# Editing a nanobody against an HMA domain

The target is an HMA domain-containing protein from Actinomycetota: MTTTQIFKASGLHCSSCSMLITMAVEELDGVKAVACNHATGETVVMFDHDAVSAAQIRAAILEAGYAAELVH

The starting binder is a nanobody (VHH): DVQLVESGGGLVQPGGSLRLSCAASGDISSFNAVGWYRQAPGKQRELVATIFSDGNIYYADSVKGRFTISRDNAKNTVYLQMNSLRPEDTAVYYCNAAYQDSAFSLTRYWGQGTLVTVSS

Here is the predicted structure of the unmutated complex.
Amino acid sequence: MTTTQIFKASGLHCSSCSMLITMAVEELDGVKAVACNHATGETVVMFDHDAVSAAQIRAAILEAGYAAELVH
Amino acid sequence: DVQLVESGGGLVQPGGSLRLSCAASGDISSFNAVGWYRQAPGKQRELVATIFSDGNIYYADSVKGRFTISRDNAKNTVYLQMNSLRPEDTAVYYCNAAYQDSAFSLTRYWGQGTLVTVSS
């Protein structure tokens, strides 16, 4: 079952920051799409919630070096 | 249309060093990111190091200070110098080049992988 959730990432300064978050989150099995706005830190993730959790997505963003909070 | 070929893997003792190479058939300077991933048996693939087109470099915390990524544009080659190797670094290492097509789309190219085994 596919759902969409929004995360707020902190500390982004440039497009390479948002690309890193996209690359890190995409590696999780079950993630279908990621869009990260480096100007706002808003990270929209479409994923299969039976395969991956919001907690795992948040952890991937943290591992990339950015603080993250679930907005919804 | 772009091919990536890794080399330099092998068996090495803990504390040893290896240098991985990734030769590209196309112009690697045109990609938004070029770098290295690794996958150990039974584990998810993880990002190891990336050079971005704006010059920023990322290293995973587990490799900082031990691994160095570099590129040679004249040879269309990306390198990963791996020092102070540990058994936990054992994995198949994959070269990756990425281009961002849209907010929701990355185009990625992958090499075949080169095996690194760190074992006494």

The site spans a helical face, with nonpolar M19, L20, M23 and A64 beside polar S16 and acidic E26, E27 and E63, and strands bearing A33 to N37 and V44. Numbering is sequential along each chain, not by antibody convention. Edited positions are the binder's, and the residues they touch are the target's. Every structure and outcome here is computed, not measured.

## Step 1

Problem. The edits are F to L at position 52 and Y to G at 99. In CDR2, F52 lies against S16, M19, L20 and M23; in CDR3, Y99 grazes M19. Is the prediction better, worse or a tie?

Solution. A tie, so the start remains the working design. L52 loses M23 and G99 has no stable contact. Binder R45's salt bridge to target E27 disappears, but binder Y37 gains a hydrogen bond there, perhaps compensating.

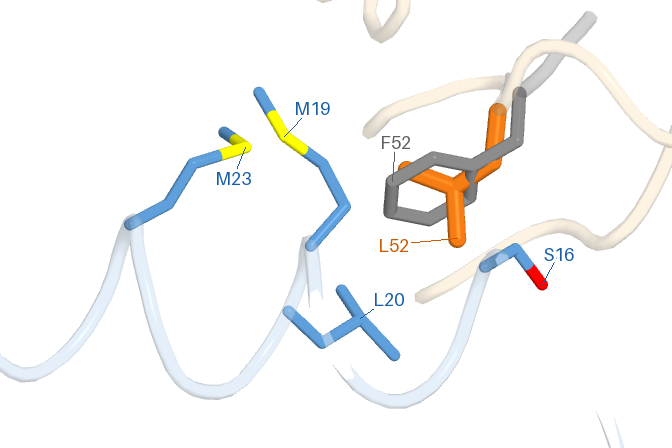
F to L at 52 by S16, M19, L20 and M23, with the old side chain gray, the new orange and target residues blue. The close-ups each come from a single predicted structure, whose polar contacts are dashed; only those that persist from model to model count as bonds in the text.

## Step 2

Problem. The edits are A to G at position 33, T to I at 50 and R to T at 108. Binder A33, in CDR1, touches M19 and M23; T50 grazes M23; R108 contacts M23 and forms salt bridges with E26 and E27. Is predicted binding tighter or looser?

Solution. Far looser, with no reliable pose. Threonine cannot replace arginine's charge, though any of the edits could be responsible.

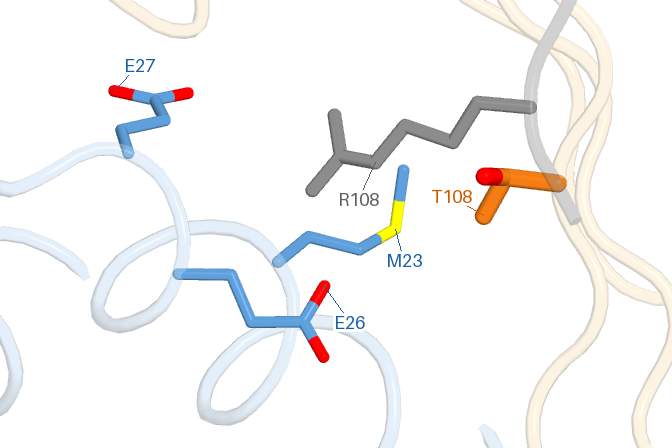
R to T at 108 by M23, E26 and E27.

## Step 3

Problem. The edits are A to L at position 33, which touches both methionines, and F to W at 104, which rests on target A33, V34 and A35. Would you expect a destabilised complex?

Solution. Yes, severely: no convincing arrangement is predicted. Leucine may crowd the methionines, where alanine fits.

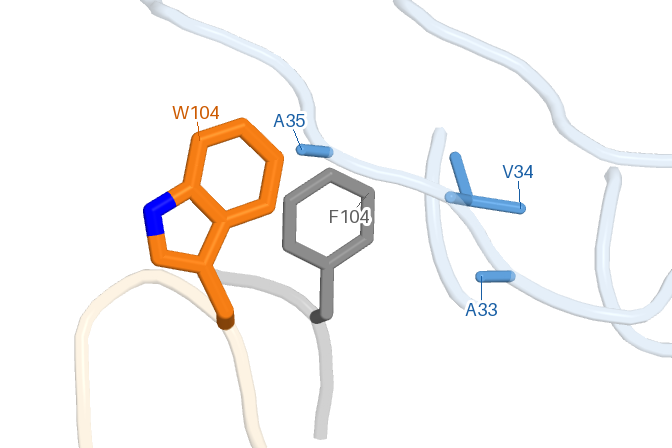
F to W at 104, overlaid on the earlier pose, by target A33, V34 and A35.

## Step 4

Problem. The edits are A to L at position 33, D to R at 54 and Y to R at 58. Binder A33 meets the methionines, D54 hydrogen-bonds to S16, and Y58 covers L20 and A64. Better, worse or tie?

Solution. Far worse, and the predicted placement is uncertain. Leucine may again crowd, and arginine seems ill suited to a nonpolar patch.

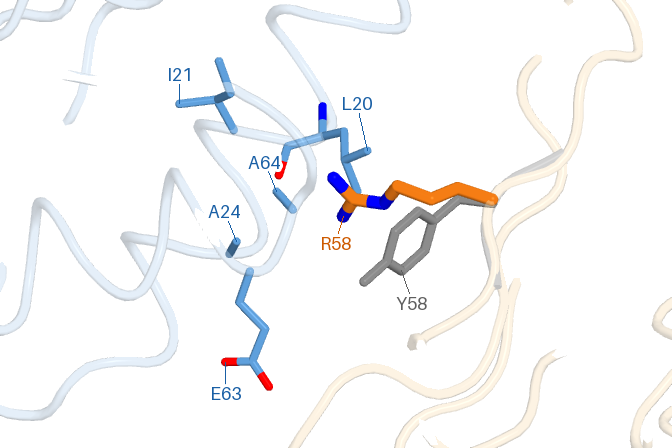
Y to R at 58, overlaid on the earlier pose, by L20, E63 and A64.

## Step 5

Problem. The edits are F to N at position 52, over the helical face, and R to Y at 108, opposite E26 and E27. Does the modelled grip tighten or loosen?

Solution. It loosens greatly, leaving no trustworthy pose. Losing nonpolar cover and a positive charge together probably weakens both sides of the interface.

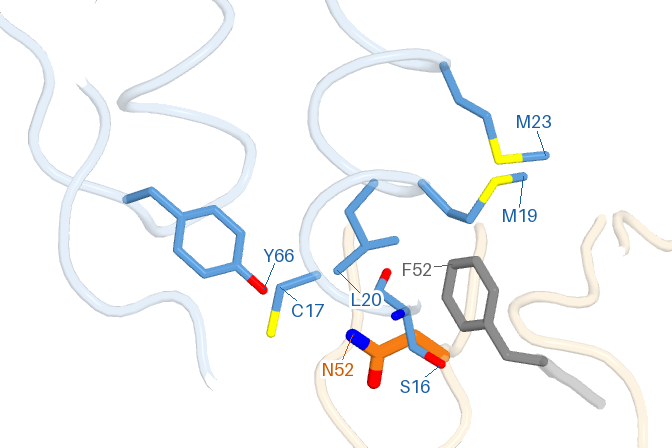
F to N at 52 by S16, M19, L20 and M23.

## Step 6

Problem. The edits are N to F at position 32, D to L at 54 and Y to F at 58. The old residues meet M19, S16 and the L20/A64 patch, respectively. Is the complex likely destabilised?

Solution. Yes, strongly, and no dependable pose emerges. Leucine cannot supply aspartate's hydrogen bond, one of several possible causes.

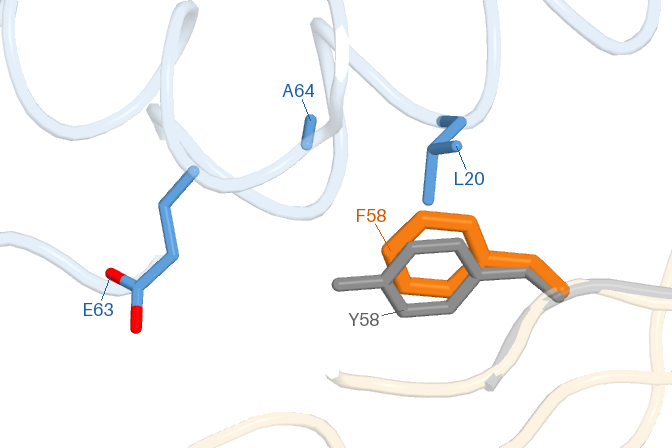
Y to F at 58, overlaid on the earlier pose, by L20, E63 and A64.

## Step 7

Problem. The edits are Y to N at position 99, which brushes M19, and A to I at 103, which brushes V34 and A35. Tag the prediction: better, worse or tie.

Solution. Better, and this becomes the working design. I103 settles on A35, N99 still brushes M19, and binder T50 now rests on target M23. Isoleucine's larger nonpolar surface plausibly suits the strand.

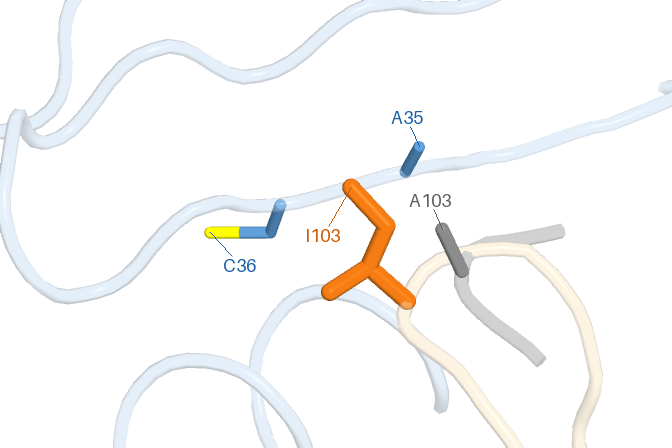
A to I at 103 by A35 and C36.

## Step 8

Problem. The edits are N to K at position 99, barely reaching M19, and I to A at 103, against A35. Tighter or looser?

Solution. Predicted looser, so neither is kept. K99 has no lasting contact, A103 only skims C36, and binder Y58 loses target A64. This supports a role for isoleucine without isolating it.

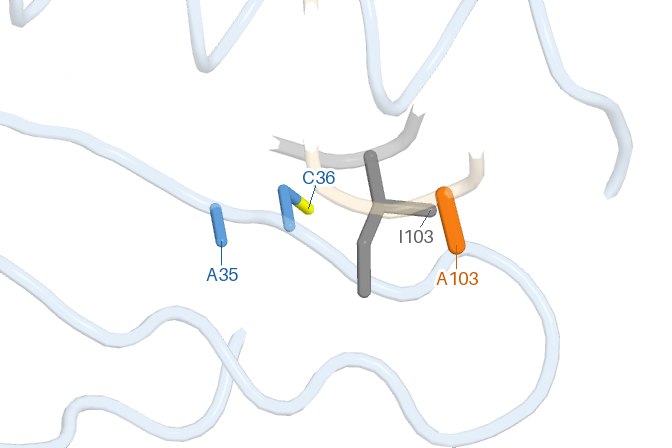
I to A at 103 by A35 and C36.

## Step 9

Problem. The edits are Y to T at position 58, N to D at 99 and F to W at 104. Y58 covers L20 and A64, N99 grazes M19, and F104 touches A35. Would you expect destabilisation?

Solution. Yes, the complex is likely less stable. W104 spreads across target A33, V34, A35 and V44, but T58 keeps only L20 and D99 loses touch. Binder L47 and T50 leave M23, and binder L106 leaves M19. These helical losses probably outweigh the strand gain.

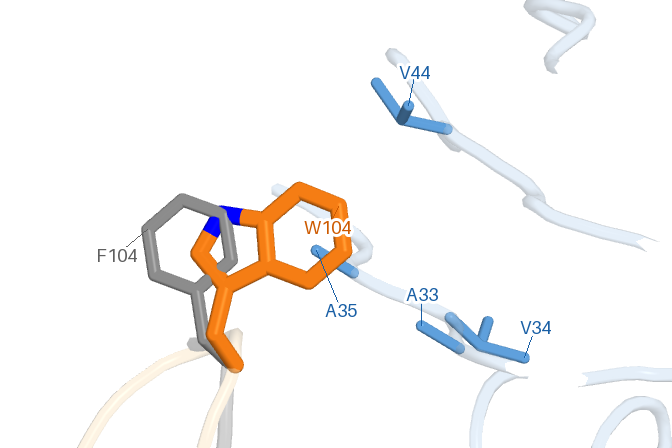
F to W at 104 by target A33, V34, A35 and V44.

## Step 10

Problem. The edits are N to Y at position 56, hydrogen-bonded to S16, and F to W at 104, resting on A35. Better, worse or tie?

Solution. Predicted better, and both carry forward. Y56 trades the hydrogen bond for packing against S16. W104 again reaches target A33, V34, A35 and V44, now without the helical losses. Its broad ring probably helps, suggesting that its companions caused the setbacks in steps 3 and 9.

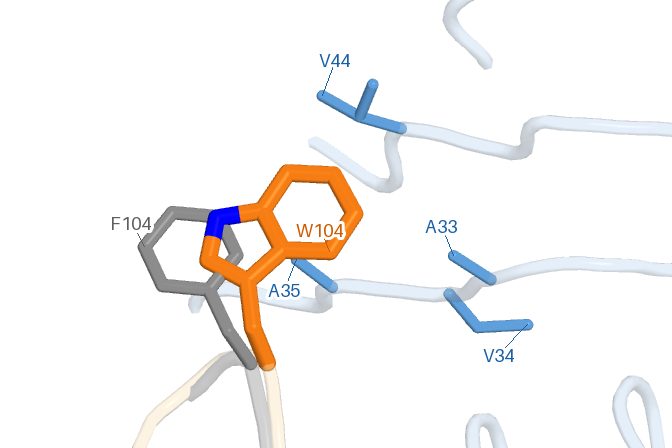
F to W at 104 by target A33, V34, A35 and V44.

## Step 11

Problem. The edits are Y to W at position 58 and D to E at 101. Y58 covers L20 and A64 and hydrogen-bonds to E63's backbone; D101 has no regular partner. Is modelled binding tighter or looser?

Solution. Neither, so the working design stands. W58 covers the same patch and bonds to A64's backbone instead, apparently an even trade. E101 stays unengaged, while binder Q100 and L106 lose target M19 and T22, respectively.

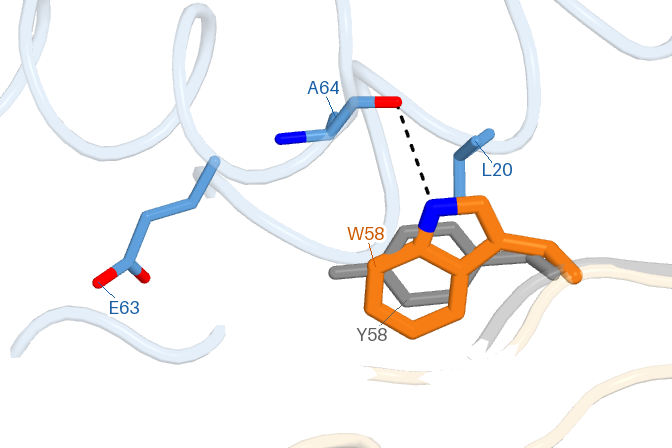
Y to W at 58 by L20, E63 and A64.

## Step 12

Problem. The edits are Y to W at position 58, on the L20/A64 patch, and S to T at 105, which makes no steady contact. Is the complex likely destabilised?

Solution. No, predicted stability is about the same, and neither is kept. W58 makes the same trade, T105 finds no partner, and binder Q100 again loses target M19.

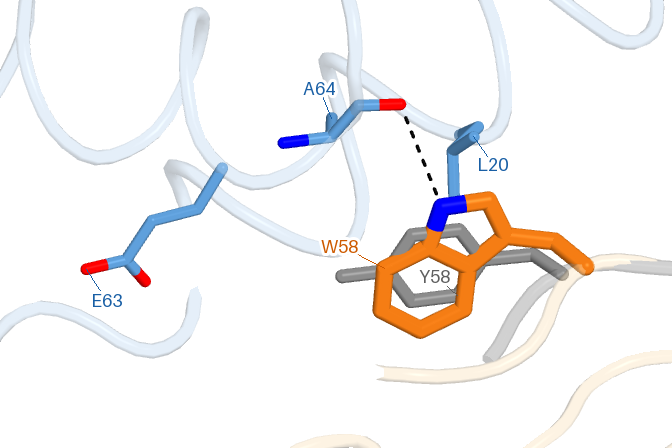
Y to W at 58 by L20, E63 and A64.

## Step 13

Problem. The edits are A to M at position 98, which skims M19, and I to E at 103, now against A35, C36 and N37. Which tag fits: better, worse or tie?

Solution. Predicted far worse. M98 reaches M19 and M23, but binder A33 loses M23, and E103 retains only N37. Methionine may displace its neighbour, and a charge probably suits the strand poorly.

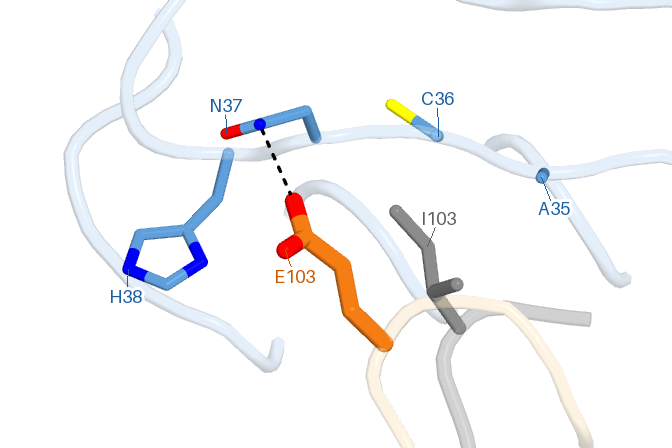
I to E at 103 by A35, C36 and N37.

## Step 14

Problem. The edits are T to V at position 50, D to I at 54 and R to L at 108. T50 touches M23, D54 bonds to S16, and R108 pairs with E26 and E27. Tighter or looser?

Solution. Far looser in the prediction, with no credible pose. Nonpolar replacements forfeit the hydrogen bond and salt bridges, a likely cause.

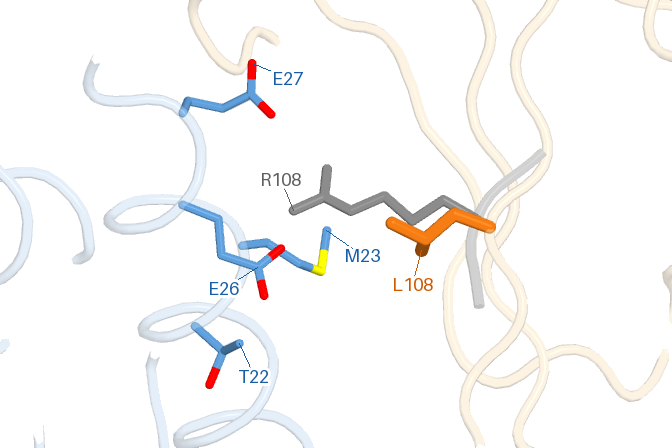
R to L at 108, overlaid on the earlier pose, by M23, E26 and E27.

## Step 15

Problem. The edits are D to S at position 54, Y to N at 58 and A to E at 98. D54 bonds to S16, Y58 meets L20, E63 and A64, and A98 grazes M19. Would you expect destabilisation?

Solution. Yes, greatly, and the modelled placement is unreliable. Losing the ring or putting charge beside M19 could explain it, as could shortening residue 54.

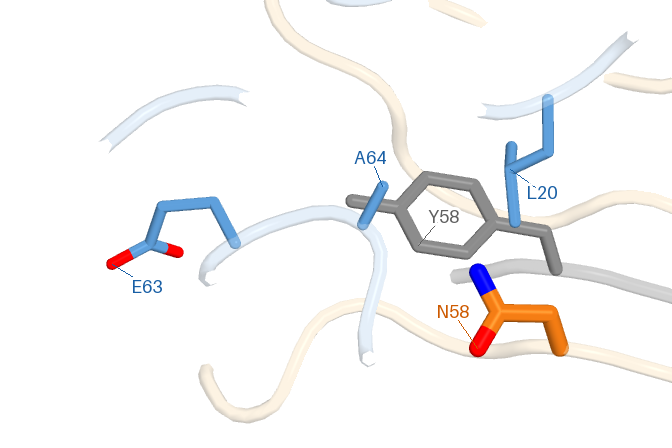
Y to N at 58 by L20, E63 and A64.

## Step 16

Problem. The edits are Y to W at position 58, D to E at 101 and L to S at 106. Y58 meets L20, E63 and A64, D101 is unengaged, and L106 lies on M19 and T22. Better, worse or tie?

Solution. Predicted better, and all three join the working design. W58 packs against L20, E63 and A64 and bonds to A64's backbone. Neither E101 nor S106 holds a contact, and binder T50, I103 and W104 lose target M23, N37 and A33, respectively. Step 11 tied with the first two edits, so serine makes the difference in this background. The contacts do not explain why.

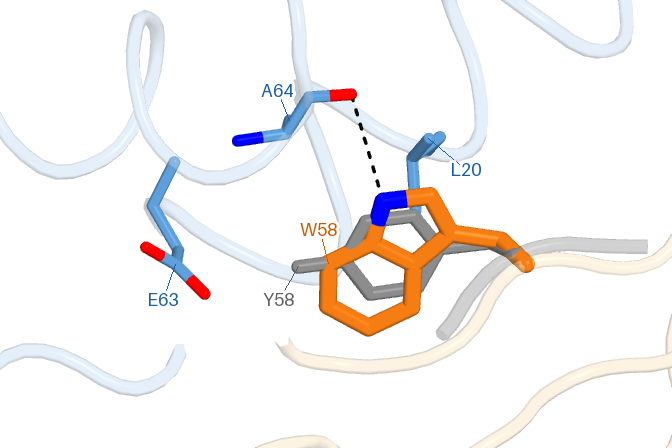
Y to W at 58 by L20, E63 and A64.

## Step 17

Problem. The edits are A to V at position 98, barely touching M19, and W to F at 104, on A35 and V44. Is predicted binding tighter or looser?

Solution. Far looser, so both are dropped. V98 presses on M19 while binder A33 loses it, and F104 no longer reaches V44. Crowding and reduced strand coverage may both contribute.

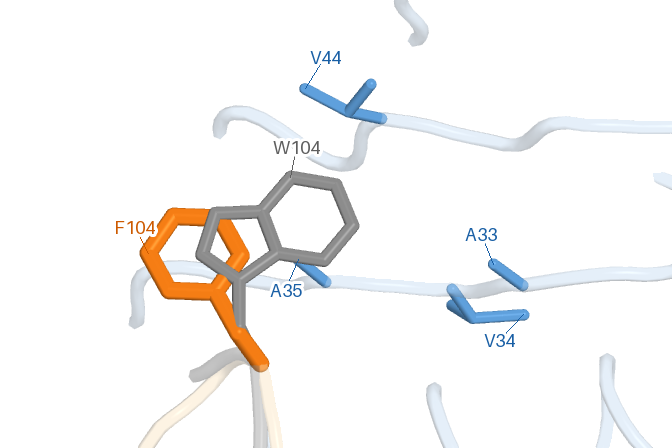
W to F at 104 by A35 and V44.

## What this target wants

The best design comes from step 16. It has a confidently modelled interface and is predicted to be far better than the start: DVQLVESGGGLVQPGGSLRLSCAASGDISSFNAVGWYRQAPGKQRELVATIFSDGYIWYADSVKGRFTISRDNAKNTVYLQMNSLRPEDTAVYYCNAANQESIWSSTRYWGQGTLVTVSS

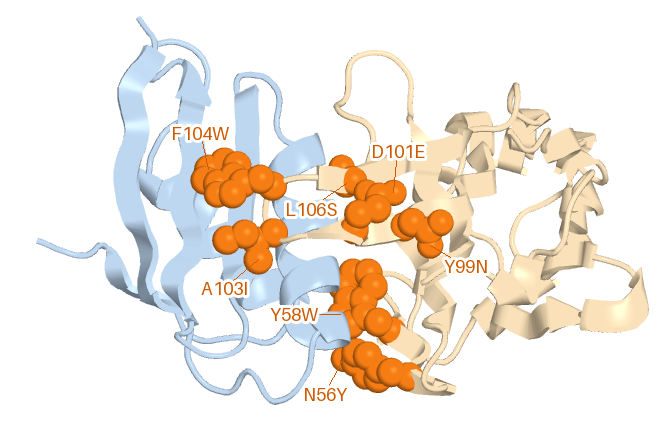
The final complex, with the target pale blue, the binder pale orange and changed side chains as orange spheres.

The predictions favor nonpolar cover on the helical face: binder F52 across M19, L20 and M23, supported by binder A33 and L47, and tyrosine or tryptophan at 58 over L20 and A64. On the strands, they favor isoleucine at 103 against A35 and C36, and tryptophan at 104 reaching V44. Around these patches, binder D54 hydrogen-bonds to target S16, while binder R108 and R45 pair with target E26 and E27. Binder position 106 needs no large side chain.

They disfavor replacing binder A33, D54 or R108, enlarging A98, removing the ring at 58 and putting glutamate at 103. Each of those edits comes with others, so these are patterns rather than isolated effects.